The binder covers a face of its target where a helix near the C-terminus runs beside a few strands and loops, mixing small nonpolar side chains with charged ones. The target is a putative URI-domain endonuclease from Burkholderiaceae, and the binder is a nanobody. All structures and binding changes here come from computation, not measurement.

Target sequence: MPADGEAPWFLYLLECEGNTIYTGITTDVERRFAQHLAGTGAKYTRSRKPIRILGWQRFDNRSEASKAEAAAKRLTSAQKRSFCVQLATEMQDASAADLA

Starting nanobody: EVQLVESGGGLVQAGGSLRLFCAASGFTGGIASAAWLRQAPGKRREWVAYIDRDGETNYADSVRDRFTISRDNAKNTVSLQMNSLKPEDTAIYFCAAIPADKYYYVRPGYSYYHWGQGTQVTVSS

Predicted starting complex, target first:
């Protein structure tokens, strides 16, 4: 069982209408995405409806996720998309290693 | 069903050029976004080039100005023109893409990118 001080936090990025990207952090990416879809998430995503989750990254705590969020928000739209491709690649490679 | 097949890899001398192709089948609504990635011997797979649905591109610093990603929406293909090749570019190159018409529900530990099996590029000195 994970300790309370070690509960994971996630950085996540959403593709939204107008080819735009929302960046946030949460403890539950699926629940947070559902809130955005329902219009109860954030002001940004109420005016630009989310289309899909582009990517997410796990951190050990909120502080590390917050640092990653700040860094991600400084990226251009193109850089955020490239970043998410790399995250997806790492998830794919980690799953393959587990099967090996 | 949905498949991505890379082609165009091979052996080339340093300074030479190659063009890689990625054919997408089963992408009935087209490609939302696509990328080329590579895995050099002993290294993790990493992205190289990216193109979105509007044609906006981005490149890893190591290949910027030498590689060009492009797409042909009519043929559902993505290509990577590689110029001024270096021995350091030796790797297996993979195509990845997200279909435009698919709903994406993402869980932790889950990815919606479709992946090709890769094509080898070897750059000799």
């Amino acid at each position: 069982m994970p300790a309370d001080g070690e509960a994971p936090w996630f950085l996540y990025l959403l593709e939204c209408e107008g080819n735009t990207i929302y960046t946030g952090i949460t403890t539950d990416v699926e629940r947070r995405f559902a809130q955005h879809l329902a219009g109860t998430g954030a002001k940004y995503t109420r005016s630009r409806k989310p289309i899909r989750i582009l990517g997410w990254q796990r951190f050990d705590n909120r502080s590390e996720a917050s640092k990653a969020e700040a860094a991600a928000k400084r990226l251009t739209s193109a850089q955020k998309r490239s970043f998410c491709v790399q995250l997806a690649t790492e998830m794919q490679d980690a799953s393959a290693a587990d099967l090996a | 069903e949905v498949q991505l097949v890379e082609s165009g890899g091979g052996l080339v001398q340093a300074g030479g050029s190659l063009r890689l192709f990625c054919a997408a089948s089963g992408f009935t609504g087209g490609i939302a976004s696509a990328a080329w990635l590579r895995q050099a011997p002993g290294k993790r797979r990493e992205w190289v080039a990216y193109i979105d649905r509007d044609g906006e591109t981005n490149y890893a610093d190591s290949v910027r100005d030498r590689f060009t990603i492009s797409r042909d929406n009519a043929k559902n293909t993505v290509s990577l023109q590689m110029n001024s090749l270096k021995p350091e570019d030796t790797a297996i190159y993979f195509c990845a893409a997200i279909p435009a018409d698919k709903y994406y529900y993402v869980r932790p530990g889950y990815s919606y990118y479709h992946w090709g099996q890769g094509t080898q590029v070897t750059v000799s000195s």

Numbering is sequential along each chain, not an antibody scheme. Mutations and residues are the binder's unless assigned to the target.

Are D52T, Y103F and G109L bad news for binding? Asp52 in CDR2 hydrogen-bonds to target Asn19; in CDR3, Tyr103 has no lasting contact and Gly109 grazes target Trp56 and Met91. Yes, predicted binding suffers. No reliable pose emerges, so the lost hydrogen bond is only a suspect.

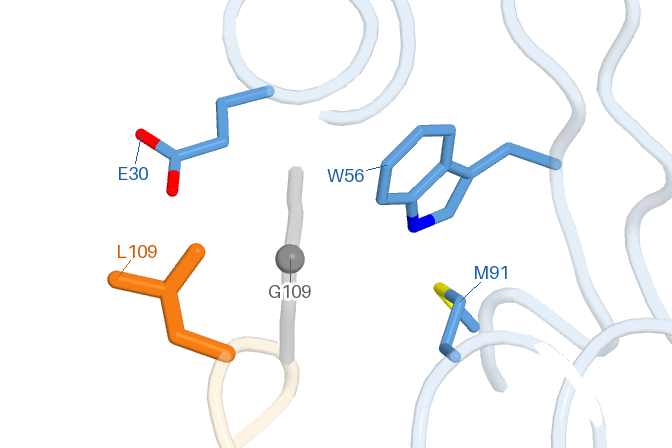
G109L is overlaid on the earlier pose, with the old residue gray, the new one orange, and target Glu30, Trp56 and Met91 blue. Here and below, any dashes link polar atoms that lie close in one sampled model; the text follows the consensus of the predictions, so the two can differ.

Does the Y50E, Y104V variant gain or lose affinity? Tyr50 in CDR2 rests against target Arg81 and Val85, and Tyr104 in CDR3 against target Arg52. It loses predicted affinity and cannot be placed with confidence. Putting a charge beside the target's valine may be costly, though two rings disappear together.

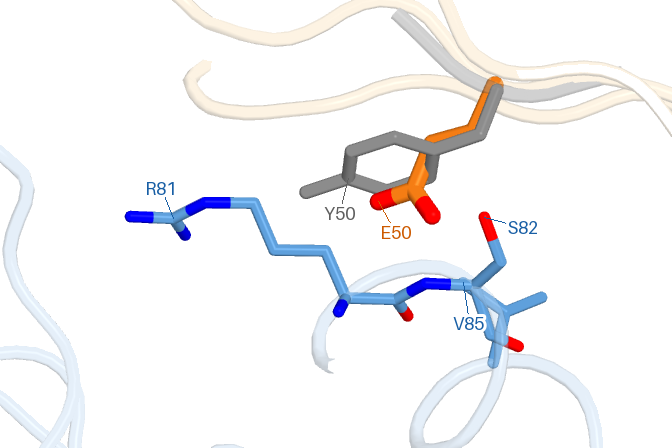
Y50E is overlaid on the earlier pose near target Arg81, Ser82 and Val85.

Do D54G, R107S and Y113W improve, impair or maintain binding? Asp54 in CDR2 hydrogen-bonds to target Asn19; in CDR3, Arg107 forms a salt bridge with target Glu30 and Tyr113 covers target Val85 and Ala88. They likely maintain it, by prediction. Gly54 loses contact, Ser107 only brushes the glutamate, and Trp113 covers the same patch. The polar links may be dispensable, or tryptophan may offset their loss.

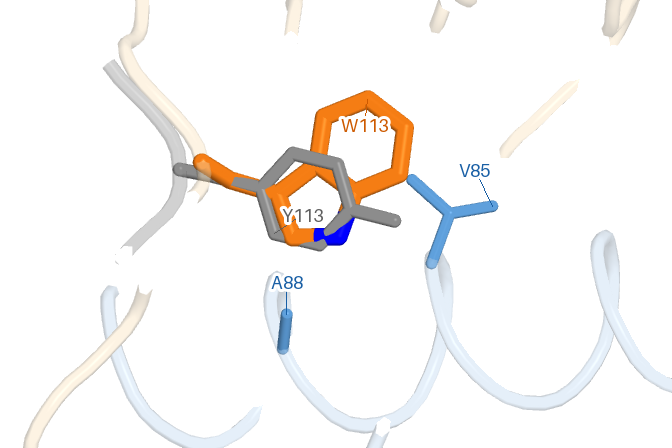
Y113W appears beside target Val85 and Ala88.

Where do Y103S, P108Y and Y112A put the design: stronger, weaker or unchanged? Of these CDR3 residues, only Pro108 steadily touches the target, at its Glu30 and Trp56. Essentially no change is predicted, and the start remains the running best. Ser103 and Tyr108 hold no contact, while Ala112 grazes target Ile53, suggesting that the proline's packing adds little.

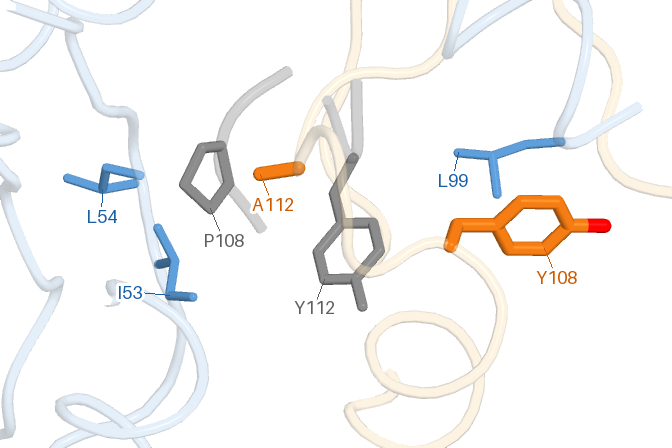
P108Y and Y112A appear with target Ile53, Leu54 and Leu99, the old binder overlaid on the new pose.

Does the I98L, P99L, Y103D variant hold on as well as before? In CDR3, Ile98 and Pro99 just reach target Arg52, and Tyr103 has no regular partner. Yes, and it is predicted to hold even better, becoming the running best. Leu98 settles against that arginine, Leu99 still skims it, and Asp103 has no stable contact. Framework Trp115 gains a hydrogen bond to target Gln92 but leaves target Ala88. Closer packing may help, though no mutation can be singled out.

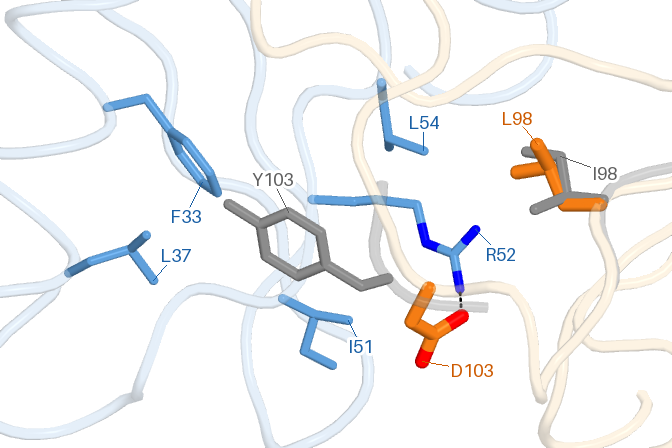
I98L and Y103D appear with target Phe33, Leu37, Ile51, Arg52 and Leu54.

Are E56K, Y105T and Y113L bad news? Glu56 in CDR2 has no lasting contact; in CDR3, Tyr105 now leans on target Phe33, and Tyr113 on target Val85 and Ala88. Yes, computed binding suffers badly, with no dependable pose. Smaller side chains plausibly leave these nonpolar spots poorly covered, and the charge reversal may contribute.

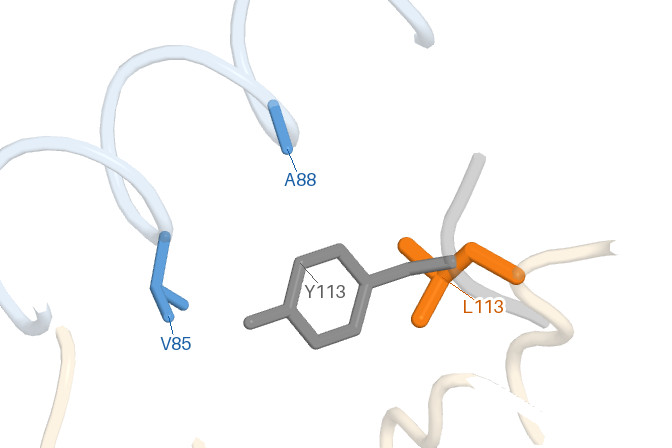
Y113L is overlaid on the earlier pose beside target Val85 and Ala88.

Is affinity gained or lost with A32D, L98I and P108Y? Ala32 in CDR1 grazes target Arg52, Leu98 lies against it, and Pro108 meets target Glu30. Neither: predicted affinity is roughly conserved, and the running best stays. Ile98 keeps the packing and Tyr108 loses contact. Asp32 forms a salt bridge with target Arg52 but also approaches target Glu15, so attraction and repulsion may cancel.

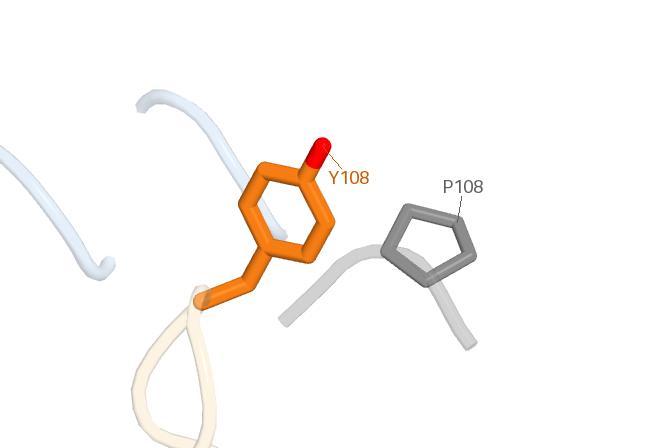
P108Y is shown with the old binder overlaid on the new pose and no target residue close enough to draw.

With D52Y, R53N and E56K in CDR2, does the nanobody grip as well? Asp52 hydrogen-bonds to target Asn19, Arg53 pairs with target Glu15 while near the like charge of target Arg52, and Glu56 is unengaged. No, its modelled grip is far weaker. The pose is uncertain, but disrupting neighbouring polar links is a plausible cause.

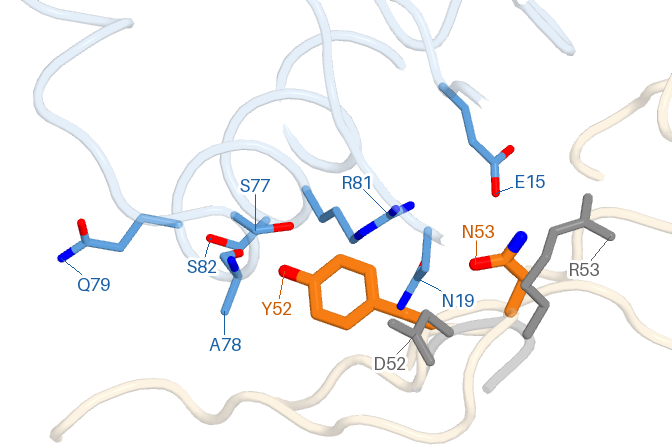
R53N and D52Y are overlaid on the earlier pose near target Glu15, Asn19, Ala78 and Arg81.

Would N58V, P108Y and G109H improve, impair or maintain binding? Asn58 in CDR2 sits against target Ala78 and Pro108 against target Glu30, while Gly109 has no steady partner. They are expected to impair it severely, and no trustworthy pose results. Since P108Y is tolerated in earlier variants, suspicion falls on the other mutations or the combination.

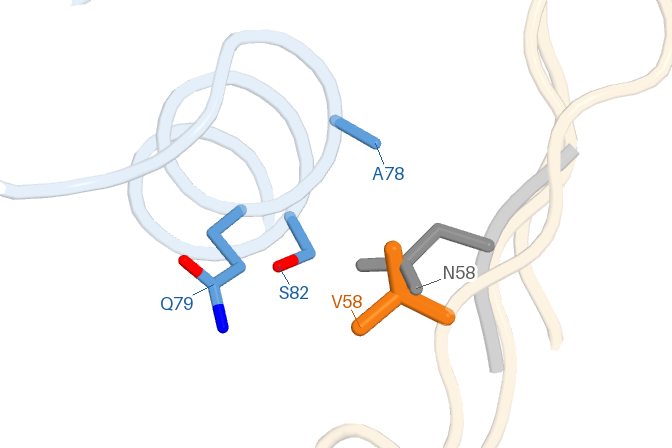
N58V appears with target Ala78, Gln79 and Ser82.

Do R53K, Y105F and G109N make a stronger binder, a weaker one, or neither? Arg53 bridges to target Glu15, Tyr105 touches target Phe33, and Gly109 is unengaged. Neither, by prediction, so they are not kept. Lys53 gives up the bridge and rests on target Asn19, and Phe105 loses contact. Asn109 takes over target Phe33 and, like Ser111, hydrogen-bonds backbone to backbone with target Ile53. Leu98 and Pro108 lose packing, so gains and losses may balance.

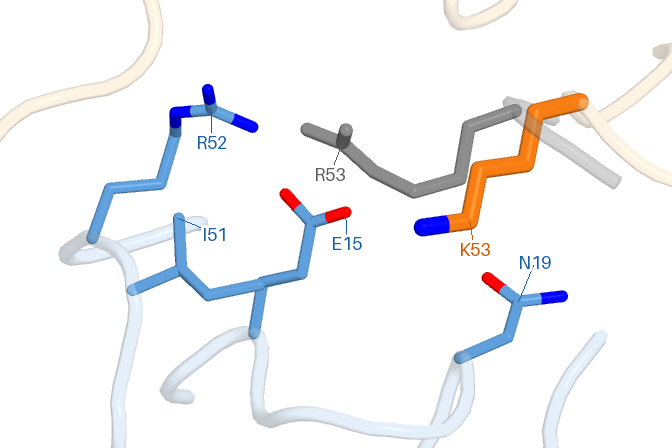
R53K appears with target Glu15, Asn19, Ile51 and Arg52.

Does the D52H, S111D, Y113V variant still hold the target as firmly? Asp52 hydrogen-bonds to target Asn19, Ser111 in CDR3 has no regular contact, and Tyr113 covers target Val85 and Ala88. No, it is predicted to hold far less well. Without a credible pose the cause is open, but it shares the loss of Asp52 and the shrinking of residue 113 with earlier setbacks.

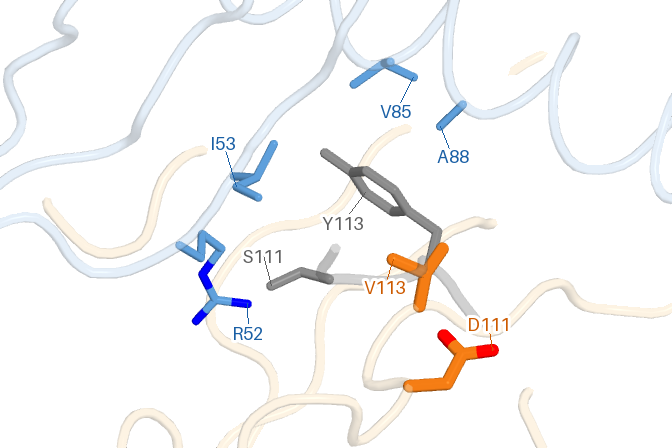
Y113V and S111D are overlaid on the earlier pose near target Arg52, Ile53, Val85 and Ala88.

Are V106L and Y113W bad news for binding? Val106 in CDR3 has no lasting contact in the running best, and Tyr113 lies on target Val85 and Ala88. No, good news: predicted binding rises, and both carry forward. Leu106 stays unengaged, Trp113 covers the same pair, and Trp115 returns to target Ala88. The broader ring may fill this patch better, though Y113W brings no net gain alongside D54G and R107S, and Leu106 could matter indirectly.

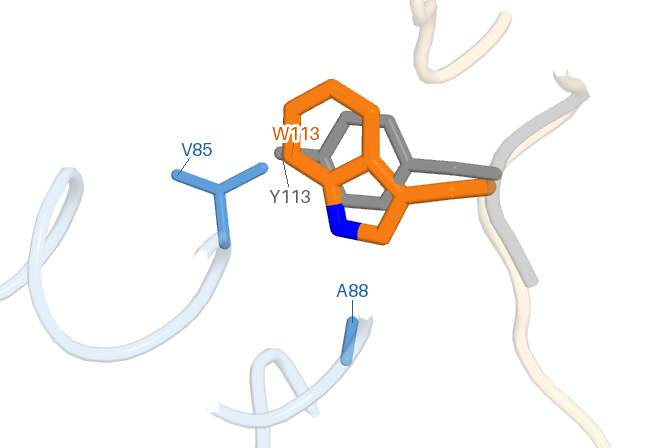
Y113W is shown with target Val85 and Ala88.

Does the Y50E, R53Y, D54N variant gain or lose affinity? Tyr50 rests on target Arg81 and Val85, Arg53 pairs with target Glu15, and Asp54 hydrogen-bonds to target Asn19, which Arg53 also touches. It loses a great deal of computed affinity and has no reliable pose. Y50E is again a suspect, perhaps compounded by the lost salt bridge.

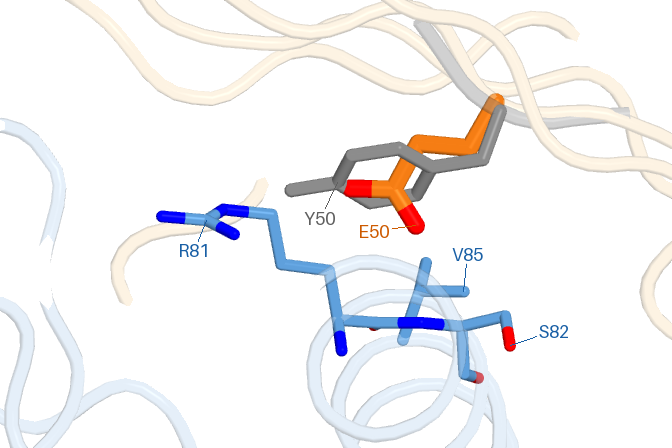
Y50E is laid onto the earlier pose beside target Arg81, Ser82 and Val85.

Will Y50H and A100W improve, impair or maintain binding? Tyr50 lies against target Arg81 and Val85, and Ala100 in CDR3 skims target Arg52. The prediction is severe impairment, with the pose unresolved. Histidine may not replace tyrosine's packing, or tryptophan may be too bulky at position 100.

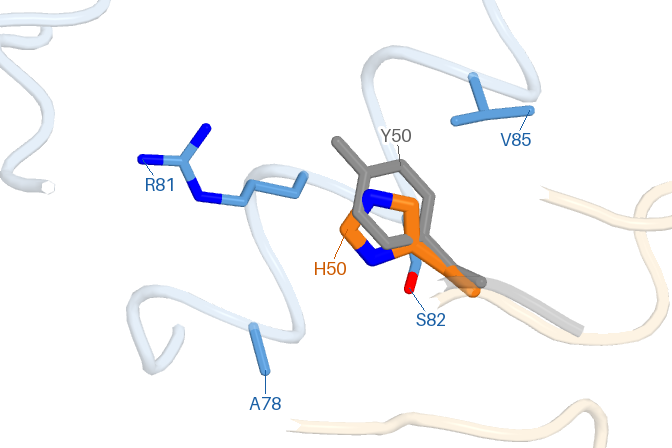
Y50H appears with target Ala78, Arg81, Ser82 and Val85.

Which describes the Y104F, R107H variant: stronger, weaker or unchanged? Tyr104 currently has no steady partner, and Arg107 just reaches target Glu30. Weaker, as modelled. Phe104 brushes target Ile51, His107 brushes target Glu30 and Trp56, and Asp54 loses its packing against target Asn19, while Asn58 and Pro108 gain contacts. These shifts do not clearly explain the decline.

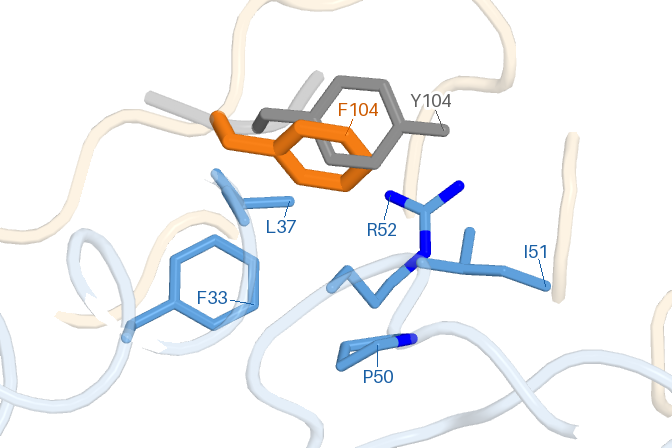
Y104F appears with target Phe33, Leu37, Pro50, Ile51 and Arg52.

After L98W, A100W and W113F, does the binder hold on as well? Leu98 grazes target Arg52 and Leu54, Ala100 grazes the same arginine, and Trp113 covers target Val85 and Ala88. No, its predicted hold is much poorer, and it cannot be placed reliably. The new tryptophans may crowd CDR3, while phenylalanine offers the helix less surface.

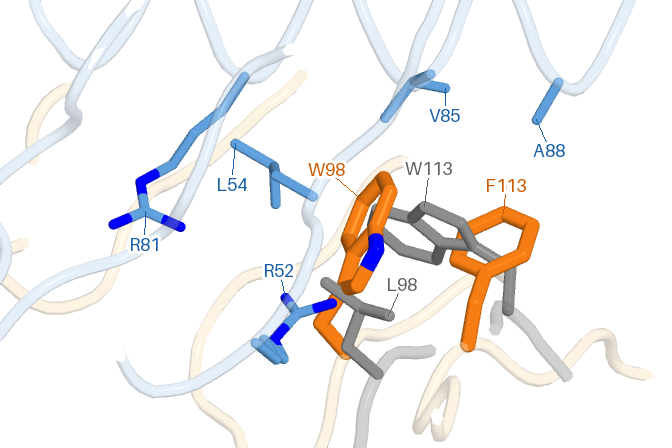
L98W and W113F appear with target Arg52, Leu54, Arg81, Val85 and Ala88.

Are K102D, G109Q and Y112A bad news? In CDR3, Lys102 and Gly109 have no lasting contacts, and Tyr112 leans on target Ile53. No, good news: computed binding rises, making this the running best. Asp102 and Ala112 lightly touch target Arg52, and Gln109 stays unengaged. Asp103 now meets target Ile51, Leu37 meets target Val85, and Glu56 hydrogen-bonds to target Asn19, while Asn58 loses its bond to target Ser82. Swapping positive for negative charge near the arginine may help.

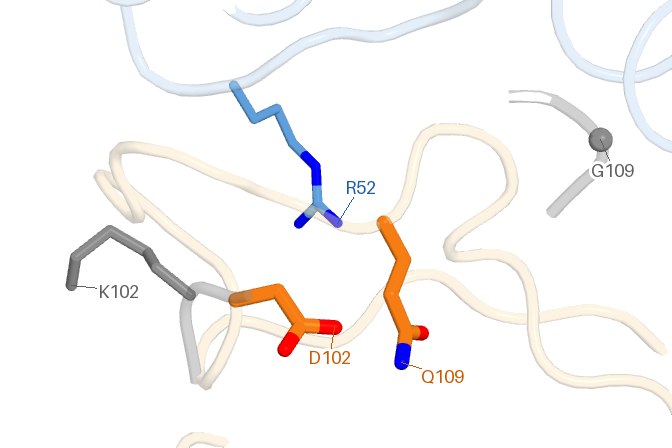
G109Q and K102D appear with target Arg52, the old binder overlaid on the new pose.

Does the D54P, A100G, S111D variant gain or lose affinity? Asp54 rests on target Asn19, Ala100 has no regular contact, and Ser111 skims target Trp56, Ala88 and Met91. It gains predicted affinity and is kept. Pro54 retains the packing, Gly100 grazes target Arg52, and Asp111 grazes target Trp56 and Ala88. Framework Arg44 gains a salt bridge to target Glu90, while Glu56 loses its hydrogen bond. The mutated residues' own contacts explain little; altered loop shape is one possibility.

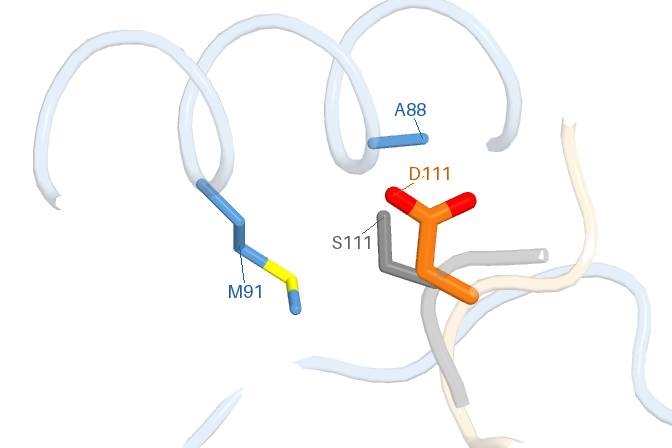
S111D appears with target Ala88 and Met91.

Which design is best overall? It carries D54P, I98L, P99L, A100G, K102D, Y103D, V106L, G109Q, S111D, Y112A and Y113W. It is predicted to bind far better than the start, with moderate confidence in the modelled interface.

Final nanobody: EVQLVESGGGLVQAGGSLRLFCAASGFTGGIASAAWLRQAPGKRREWVAYIDRPGETNYADSVRDRFTISRDNAKNTVSLQMNSLKPEDTAIYFCAALLGDDDYYLRPQYDAWHWGQGTQVTVSS

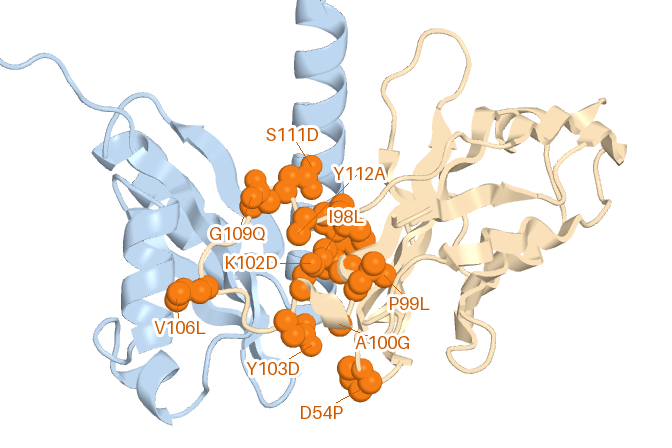
The whole final complex shows the target in pale blue and the binder in pale orange, with side chains that differ from the start as orange spheres.

What does this target want from a binder? The predictions favor broad nonpolar cover for the target helix around its Val85, Ala88 and Thr89, supplied by framework Leu37, Trp47 and Trp115, by Tyr50, and by tryptophan or tyrosine at 113. At the edge, positive Arg44 and Arg45 pair with target Glu90 and Asp93.

In CDR2 they favor keeping Asp52 for target Asn19 and Arg81, a positive residue at 53 near target Glu15, and Asn58 against target Ala78, while position 54 accepts proline. In CDR3 they favor leucines and acidic residues around target Arg52, which in the final model meets Leu98, the backbone of Leu99 and a salt bridge from Asp103. Tyr104 lies along target Lys49 to Ile51 and hydrogen-bonds to target Glu17, and Tyr110 covers target Val29, Glu30, Ile53 and Trp56.

Because every variant combines mutations, the warnings are inferences. The predictions lean against glutamate or histidine at 50, replacing Asp52, lysine at 56, tryptophan at 100, and anything smaller than tyrosine at 113.